The target is a winged helix-turn-helix domain-containing protein from Kingella negevensis.

Target sequence: MESKLSPQNQEILAILQSGKPLTVYEMHIMGINGATARIRELRDMGYNIVSNKRKHINKHGRAVTTVIYTLGA

Starting binder sequence: MKKKKKKKKRLLKRKLKEEMEYQQKVFLSMLKNAKSDKEREKIIKFFKEIEEYYKEYLKLMEKSDDTDELEDIYDDFTSLVDLFEYNFDDDDD

Predicted starting complex, target first:
Amino acid sequence: MESKLSPQNQEILAILQSGKPLTVYEMHIMGINGATARIRELRDMGYNIVSNKRKHINKHGRAVTTVIYTLGA
Amino acid sequence: MKKKKKKKKRLLKRKLKEEMEYQQKVFLSMLKNAKSDKEREKIIKFFKEIEEYYKEYLKLMEKSDDTDELEDIYDDFTSLVDLFEYNFDDDDD
Repeated sequence: MESKLSPQNQEILAILQSGKPLTVYEMHIMGINGATARIRELRDMGYNIVSNKRKHINKHGRAVTTVIYTLGA
Repeated sequence: MKKKKKKKKRLLKRKLKEEMEYQQKVFLSMLKNAKSDKEREKIIKFFKEIEEYYKEYLKLMEKSDDTDELEDIYDDFTSLVDLFEYNFDDDDD
């Protein structure tokens, strides 16, 4: 049976279950490869991971949107 | 997949490619202004990492038919590259 979560998915899920948000950059710093793909895998398994978005203007005057992932109710 | 959602997917893939093209122009400008071989090597390594993320994120987009997910993929890529650039600029003068 291979329905078990990968170690990286387990790490992401534990943080989200503790009530803390995550961004792709934070997951990258944690050493997680393909963070966005890990979110997709968790959603495919039925976890209600919510995308919250924040916009800012970077130092070049370009609009950048950061996706903040949380575990929803 | 509805025709409207298929058009959105093509748009987001184009935007991803346009972001990569912009980063290539930035990369060439940084190389032109580099003061040493050490700085030049840093810039090359930085850009190669961005190229690898582009390839990964394009693959994720191609596997998706969910418009919300496609937008997240695009936004994750651009925010990641933006923060890589921000952290690259913490060189001493």

All structures, and the effects of all substitutions, are inferred from computation rather than measured.

In trial 1, the predicted effect of F77Y+L83R on binding is an improvement over the starting design. Both substitutions lie in the binder's third helix. Arg83 rests against target Tyr25 as the leucine did, and neither residue at position 77 holds a steady contact. Arginine can pair favorably with an aromatic ring, but the contacts do not explain the gain. This variant becomes the baseline.

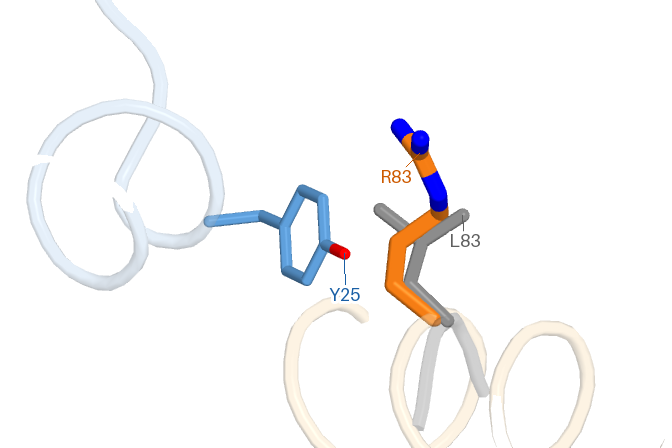
L83R beside target Tyr25, with the old side chain in gray, the new one in orange and the target in blue. Each close-up shows one of several predicted models, with close polar atoms joined by dashes; the text counts only contacts that most of the models share.

For trial 2, modelling places Y22F+D72L+D82Y below the baseline. Leu72 keeps the aspartate's contact with target Val67 but gives up salt bridges to Arg43 and Lys53 and a hydrogen bond to Ser51. Tyr82 lies against target His56 and Asn58 without the former hydrogen bonds. These polar losses probably outweigh the additions, which include Phe22 reaching target His60.

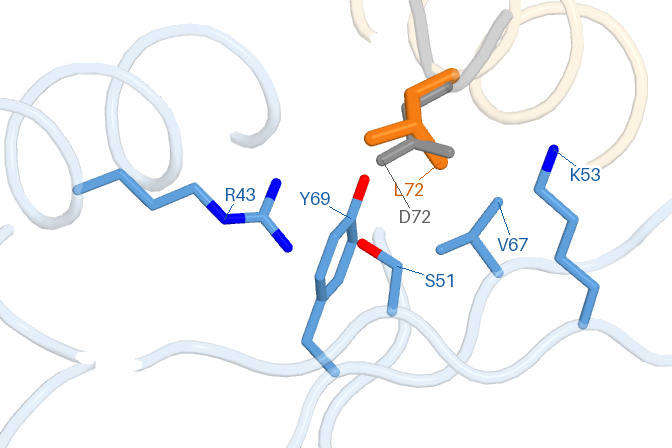
D72L with target Arg43, Ser51, Lys53, Val67 and Tyr69.

With L60V+S64Y+S79I+R83F, in trial 3, the binder is predicted to bind far less readily. No reliable complex emerges, so the new contacts are unknown. In the baseline, Leu60 meets target Thr36 and Ala37, Ser64 grazes Arg40, Ser79 sits against Thr66 and Arg83 against Tyr25. Enlarging the serines could crowd the interface, although no single cause can be assigned.

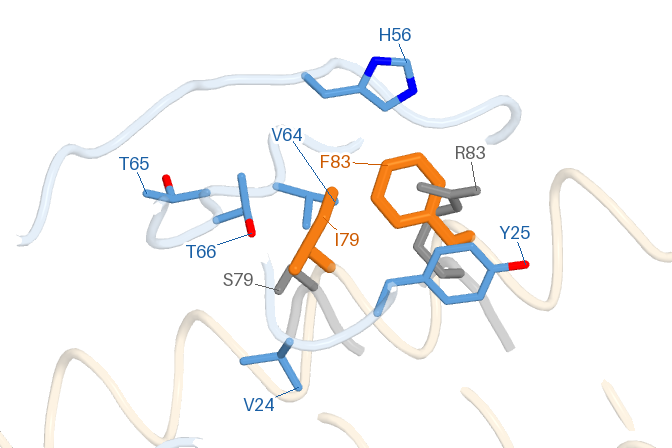
S79I+R83F with target Val24, Tyr25, His56, Val64, Thr65 and Thr66.

In predicted binding, L60F+E69S+F84Y+E85V (trial 4) is a large step backward, and its placement on the target is uncertain. Serine cannot reproduce the salt bridge from Glu69 to target Arg40, nor valine the hydrogen bond from Glu85 to target His60. Added bulk at binder positions 60 and 84 may also contribute.

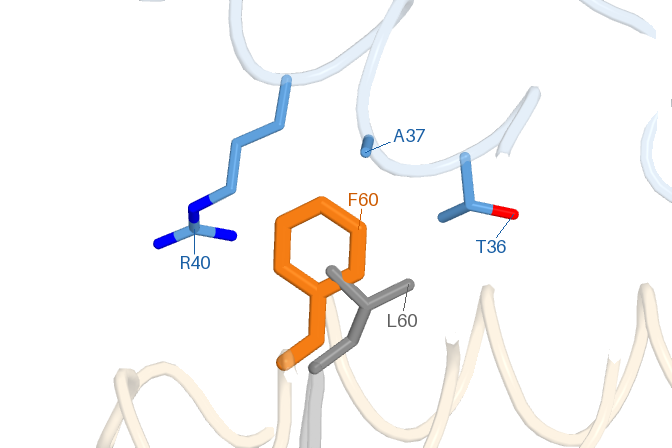
L60F with target Thr36, Ala37 and Arg40.

The computed effect of E56W+E69V+L80E in trial 5 is a large reduction in binding, with no dependable pose. Glu56 had no steady partner, but Val69 removes the charge that paired with target Arg40. Glu80 introduces a carboxylate where leucine nestled among target Val24, Tyr25 and His28, and burying that charge would probably be costly.

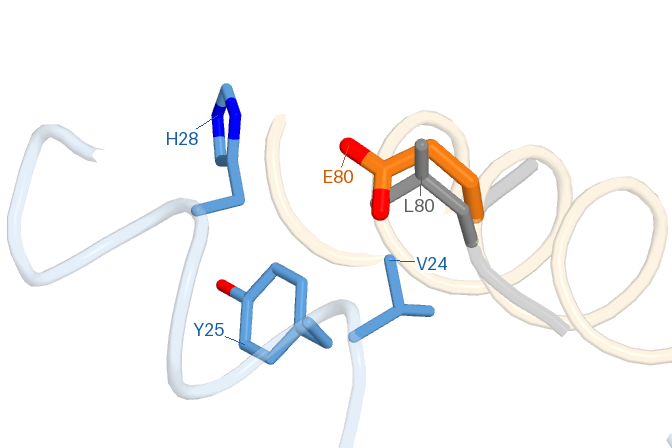
L80E laid onto the baseline pose, with target Val24, Tyr25 and His28.

Modelling ranks L80Y+E85L, in trial 6, below the baseline. Tyr80 gains a hydrogen bond to target His28, but both it and binder Phe84 lose contact with target Tyr25, suggesting that the ring fits this patch less well than leucine. Leu85 also forfeits the hydrogen bond to target His60.

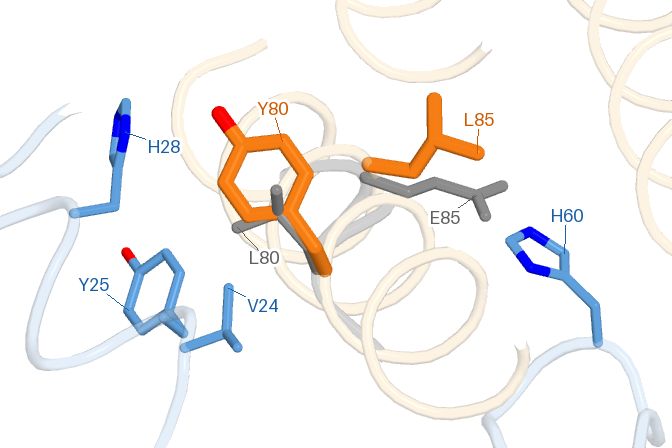
L80Y+E85L with target Val24, Tyr25, His28 and His60.

Given Y57F+M61F+D72G+Y74L in trial 7, the binder is expected to bind much less readily and cannot be positioned reliably. Phe57 lacks the hydroxyl that bonded to target Thr36. Gly72 removes the carboxylate serving target Arg43, Ser51 and Lys53, and may also loosen the third helix. Binder Met61 and Tyr74 had no steady target contacts to lose.

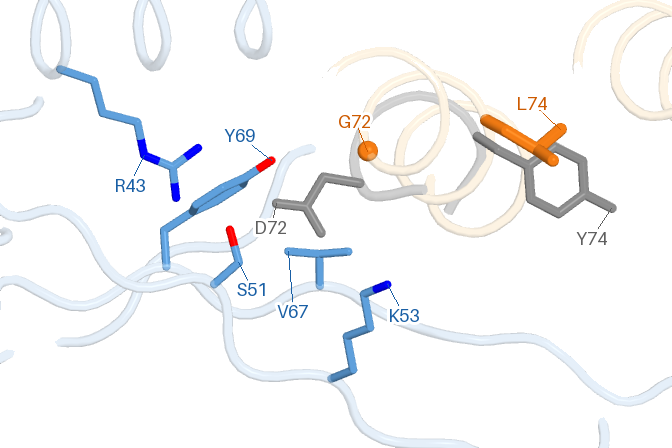
D72G+Y74L with target Arg43, Ser51, Lys53, Val67 and Tyr69.

In terms of predicted binding, Y53T+D82H (trial 8) is a step backward. The short Thr53 no longer reaches target His28, while His82 keeps the hydrogen bond to target Asn58 but not that to His56. Binder Asp76 and Phe84 also slip away from target Thr36 and Tyr25, respectively, so the cost may be spread across the interface.

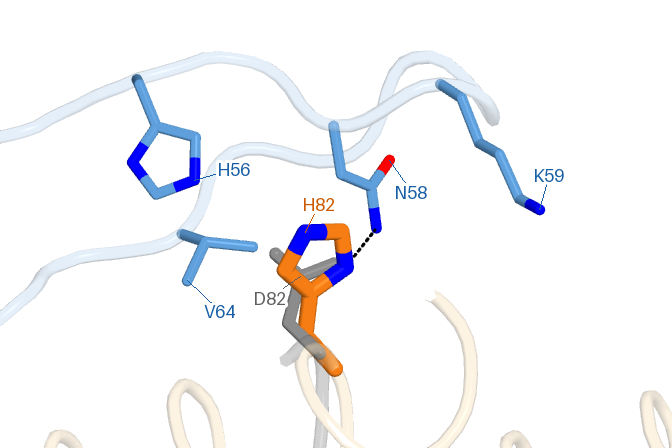
D82H with target His56, Asn58, Lys59 and Val64.

In trial 9, the predicted effect of E19G+T78S+N87D is neutral, and the baseline stands. Asp87 preserves the asparagine's hydrogen bond to target Tyr25, and position 78 remains marginal to the interface. Gly19 drops the first helix's salt bridge to target Arg62, which therefore seems dispensable here.

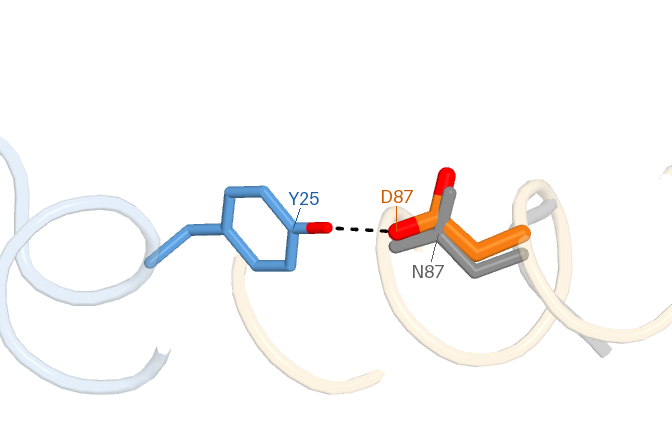
N87D beside target Tyr25.

For trial 10, modelling puts D75H+F84S+D89Y about level with the baseline, and it is not retained. His75 stays against target Thr65 without the salt bridge to Lys53, and Tyr89 trades a salt bridge to target Lys59 for packing. Ser84 only brushes target Tyr25 and leaves His28. Neither these ion pairs nor the ring at position 84 appears essential.

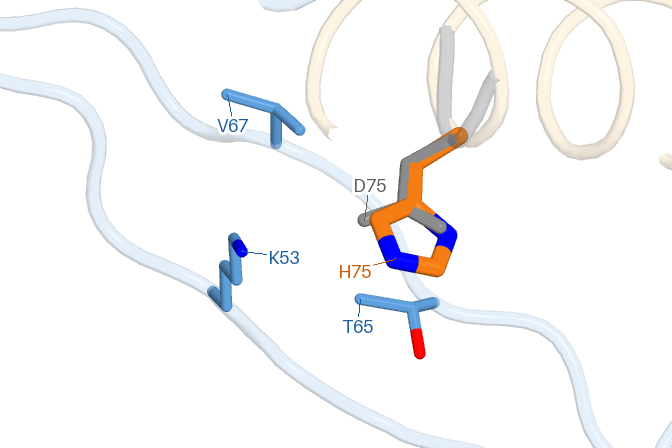
D75H with target Lys53, Thr65 and Val67.

With K6R+L60D+D75Y+F84L, in trial 11, the binder is predicted to bind more readily. Asp60, in the second helix, hydrogen-bonds to target Thr36 and forms a salt bridge with Arg40, exploiting polar groups that leucine's side chain could not. Tyr75 exchanges a salt bridge for packing across target Lys53, Thr65 and Val67. Leu84 retains contact with target His28, and Arg6 has no steady partner. Together these changes apparently outweigh losses that include the bonds from binder Tyr57 to target Thr36 and from binder Asp72 to target Arg43. All four enter the baseline.

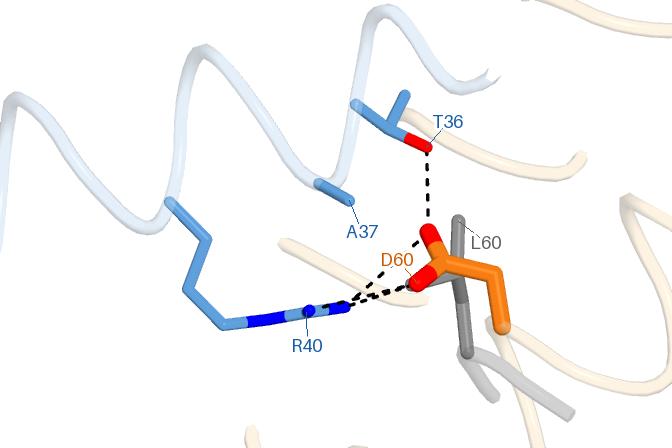
L60D with target Thr36, Ala37 and Arg40.

For predicted binding, Y22K+Y57Q+D60G+R83Q (trial 12) is a major setback. Gly60 abandons target Thr36, Ala37 and Arg40, and Lys22 leaves target Arg62, although Gln83 remains on Tyr25. Position 57 loses its faint contact. The binder shifts so that its first helix meets target Gly34, Thr36 and Arg40, consistent with the loss of an anchor on the second helix.

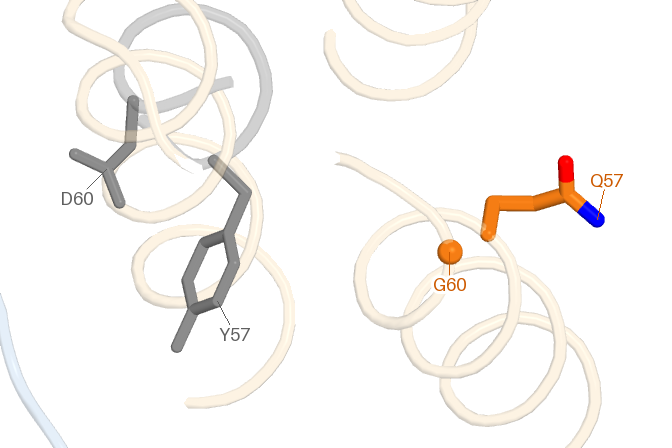
D60G+Y57Q, with the baseline binder laid onto the new pose and no target residue near enough to draw.

The computed effect of Y22E+Y53L in trial 13 is neutral, leaving the baseline unchanged. Glu22 no longer contacts target Arg62, and Leu53 disengages from target His28. Binder Asp82 and Glu85 also lose hydrogen bonds to target His56 and His60, while binder Leu80 gains contact with Val24. Neither tyrosine seems indispensable in this background.

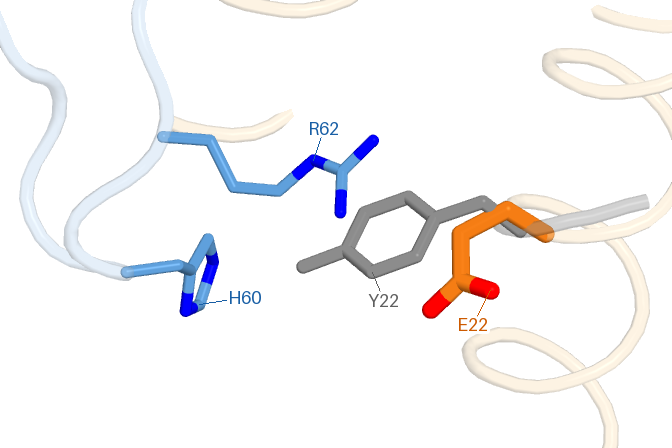
Y22E with target His60 and Arg62.

Modelling places E56G+Y75H+D76E, in trial 14, far below the baseline. Gly56 loses a hydrogen bond to the backbone of target Gly34, and His75 loses contact with target Val67. The longer Glu76 leaves target Tyr69 and bonds to Thr36 and the Ala35 backbone, while binder Asp60 loses its bonds to Thr36 and Arg40. The two carboxylates may be competing for one site.

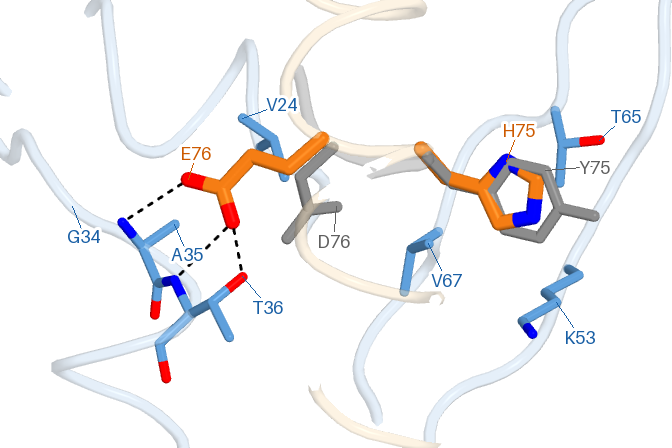
D76E+Y75H with target Val24, Gly34, Ala35, Thr36, Lys53, Thr65 and Val67.

Carrying Y22S+E71Q+L84Q in trial 15, the binder is expected to bind less readily. Ser22 hydrogen-bonds to target Arg62, but Gln71 loses a glancing contact with target Lys53 and Gln84 leaves His28. Since serine was tolerated at position 84, the accompanying loss of the salt bridge from binder Asp60 to target Arg40 may matter more.

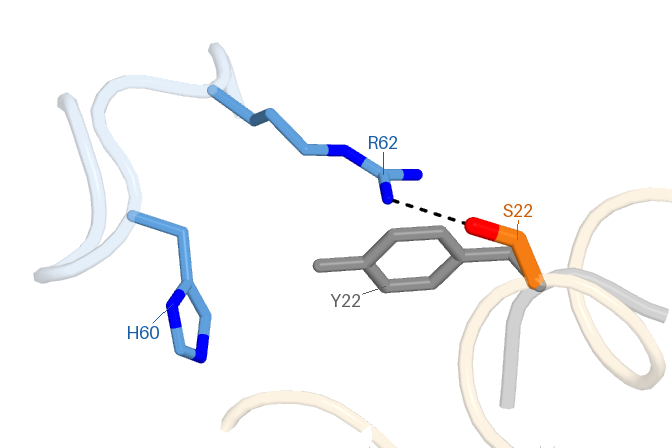
Y22S with target His60 and Arg62.

In terms of predicted binding, E19D+D76H+E85M (trial 16) is a step down. Asp19 keeps the salt bridge to target Arg62, whereas Met85 leaves target His60. His76 adds a hydrogen bond to target Thr36, and binder Asp60 again loses its bonds to Thr36 and Arg40. As with glutamate, a larger residue at position 76 may gain contacts at the expense of Asp60.

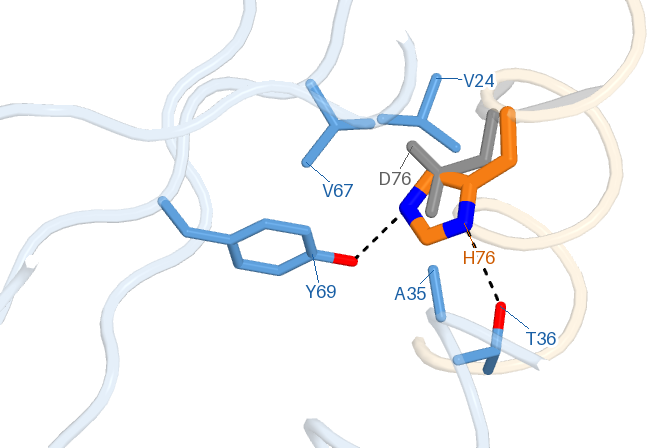
D76H with target Val24, Ala35, Thr36, Val67 and Tyr69.

In trial 17, the predicted effect of Y53E+D76S+N87V is an improvement. Glu53 keeps the hydrogen bond to target His28 and also engages the adjacent loop, touching Asn33 and bonding to the Gly34 backbone. Ser76 retains only target Val24, and Val87 gives up the hydrogen bond to target Tyr25. Binder Glu56 and Tyr57 now lie against target Gly34, and binder Asp60 against Thr36. The smaller serine may let the second helix settle more closely, though its contribution is not isolated. This variant becomes the baseline.

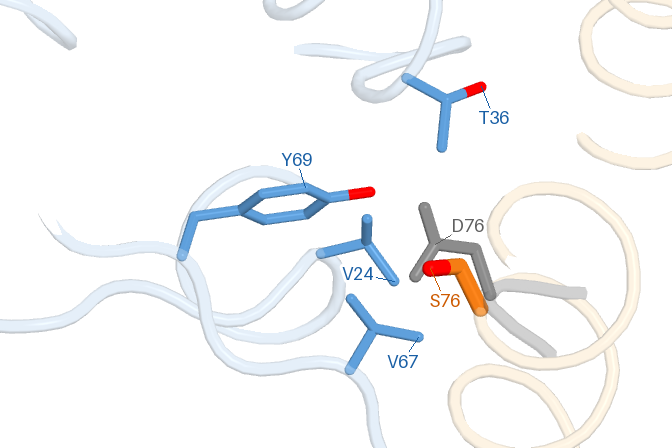
D76S with target Val24, Thr36, Val67 and Tyr69.

For trial 18, modelling puts E53Y+R83L, which restores two starting residues, far below the baseline. Tyr53 holds target His28 but not Asn33 or Gly34, and binder Tyr57 withdraws from Gly34 and Thr36. Leu83 still meets target Tyr25, although binder Leu84 no longer does. The result supports Glu53, Arg83 or both, without separating them.

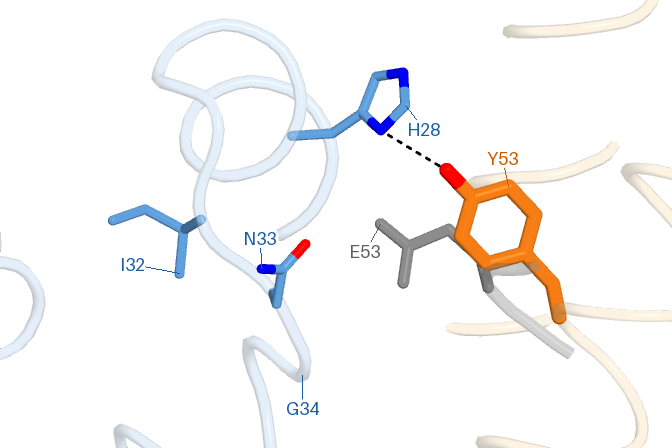
E53Y with target His28, Ile32, Asn33 and Gly34.

With Y57H+D60G+E69D+L80I, in trial 19, the binder is predicted to bind far less readily, and no trustworthy pose is obtained. Gly60 removes one partner of target Arg40, and Asp69 shortens the other. His57 and Ile80 reshape side chains that rested on target Gly34 and Thr36 and on Tyr25 and His28, respectively. Any of these changes could contribute.

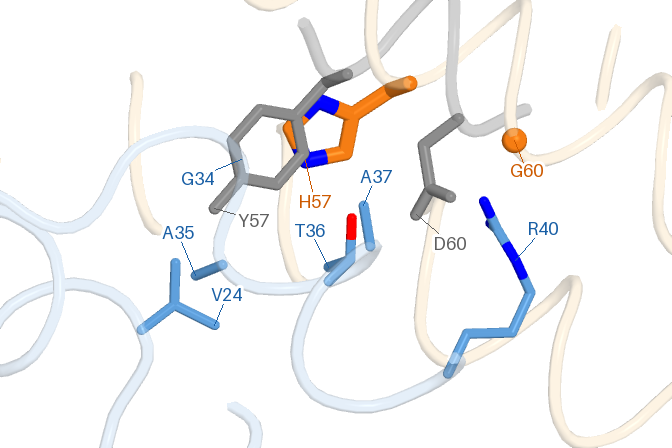
D60G+Y57H with target Val24, Gly34, Ala35, Thr36, Ala37 and Arg40.

The best design is that of trial 17, which carries K6R+Y53E+L60D+D75Y+D76S+F77Y+L83R+F84L+N87V. It has a confidently modelled interface and is predicted to bind far better than the starting design.

Final binder sequence: MKKKKRKKKRLLKRKLKEEMEYQQKVFLSMLKNAKSDKEREKIIKFFKEIEEEYKEYLKDMEKSDDTDELEDIYYSYTSLVDRLEYVFDDDDD

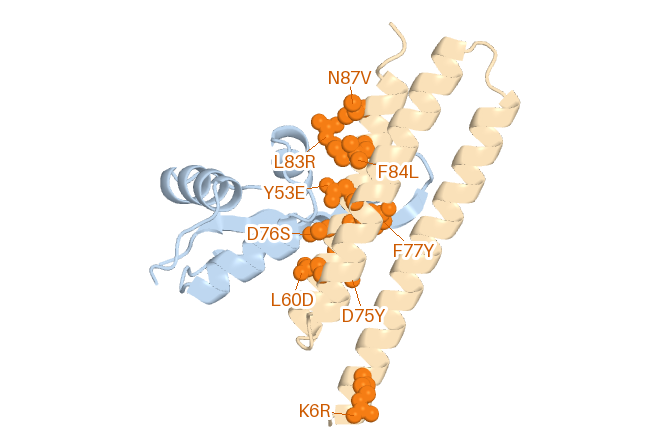
The final complex, with the target in pale blue, the binder in pale orange and side chains that differ from the start as orange spheres.

The predictions favor a binder that presents its second and third helices to this target, with acidic side chains at selected sites. Binder Asp60 and Glu69 pair with target Arg40, and Asp60 also bonds to Thr36. Binder Glu53 links target His28 to the Gly34 loop, with binder Tyr57 lying on Gly34 and Thr36. Along the target's strands, binder Asp72 serves Ser51 and Lys53, and binder Asp82 serves His56 and Asn58.

Between these polar sites, the favored residues provide close packing: binder Leu80, Arg83 and Leu84 around target Tyr25 and His28, binder Tyr75 across target Lys53 and Thr65, and small serines at binder positions 76 and 79. Binder positions 19, 22, 84, 87 and 89 appear more tolerant.

Because substitutions were always combined, individual preferences remain inferences. The predictions nonetheless argue against removing the carboxylates at binder positions 60, 69, 72 and 82, placing charge or a large ring at position 80, or enlarging position 76, where extra contacts coincide with the loss of Asp60's hold on target Thr36 and Arg40.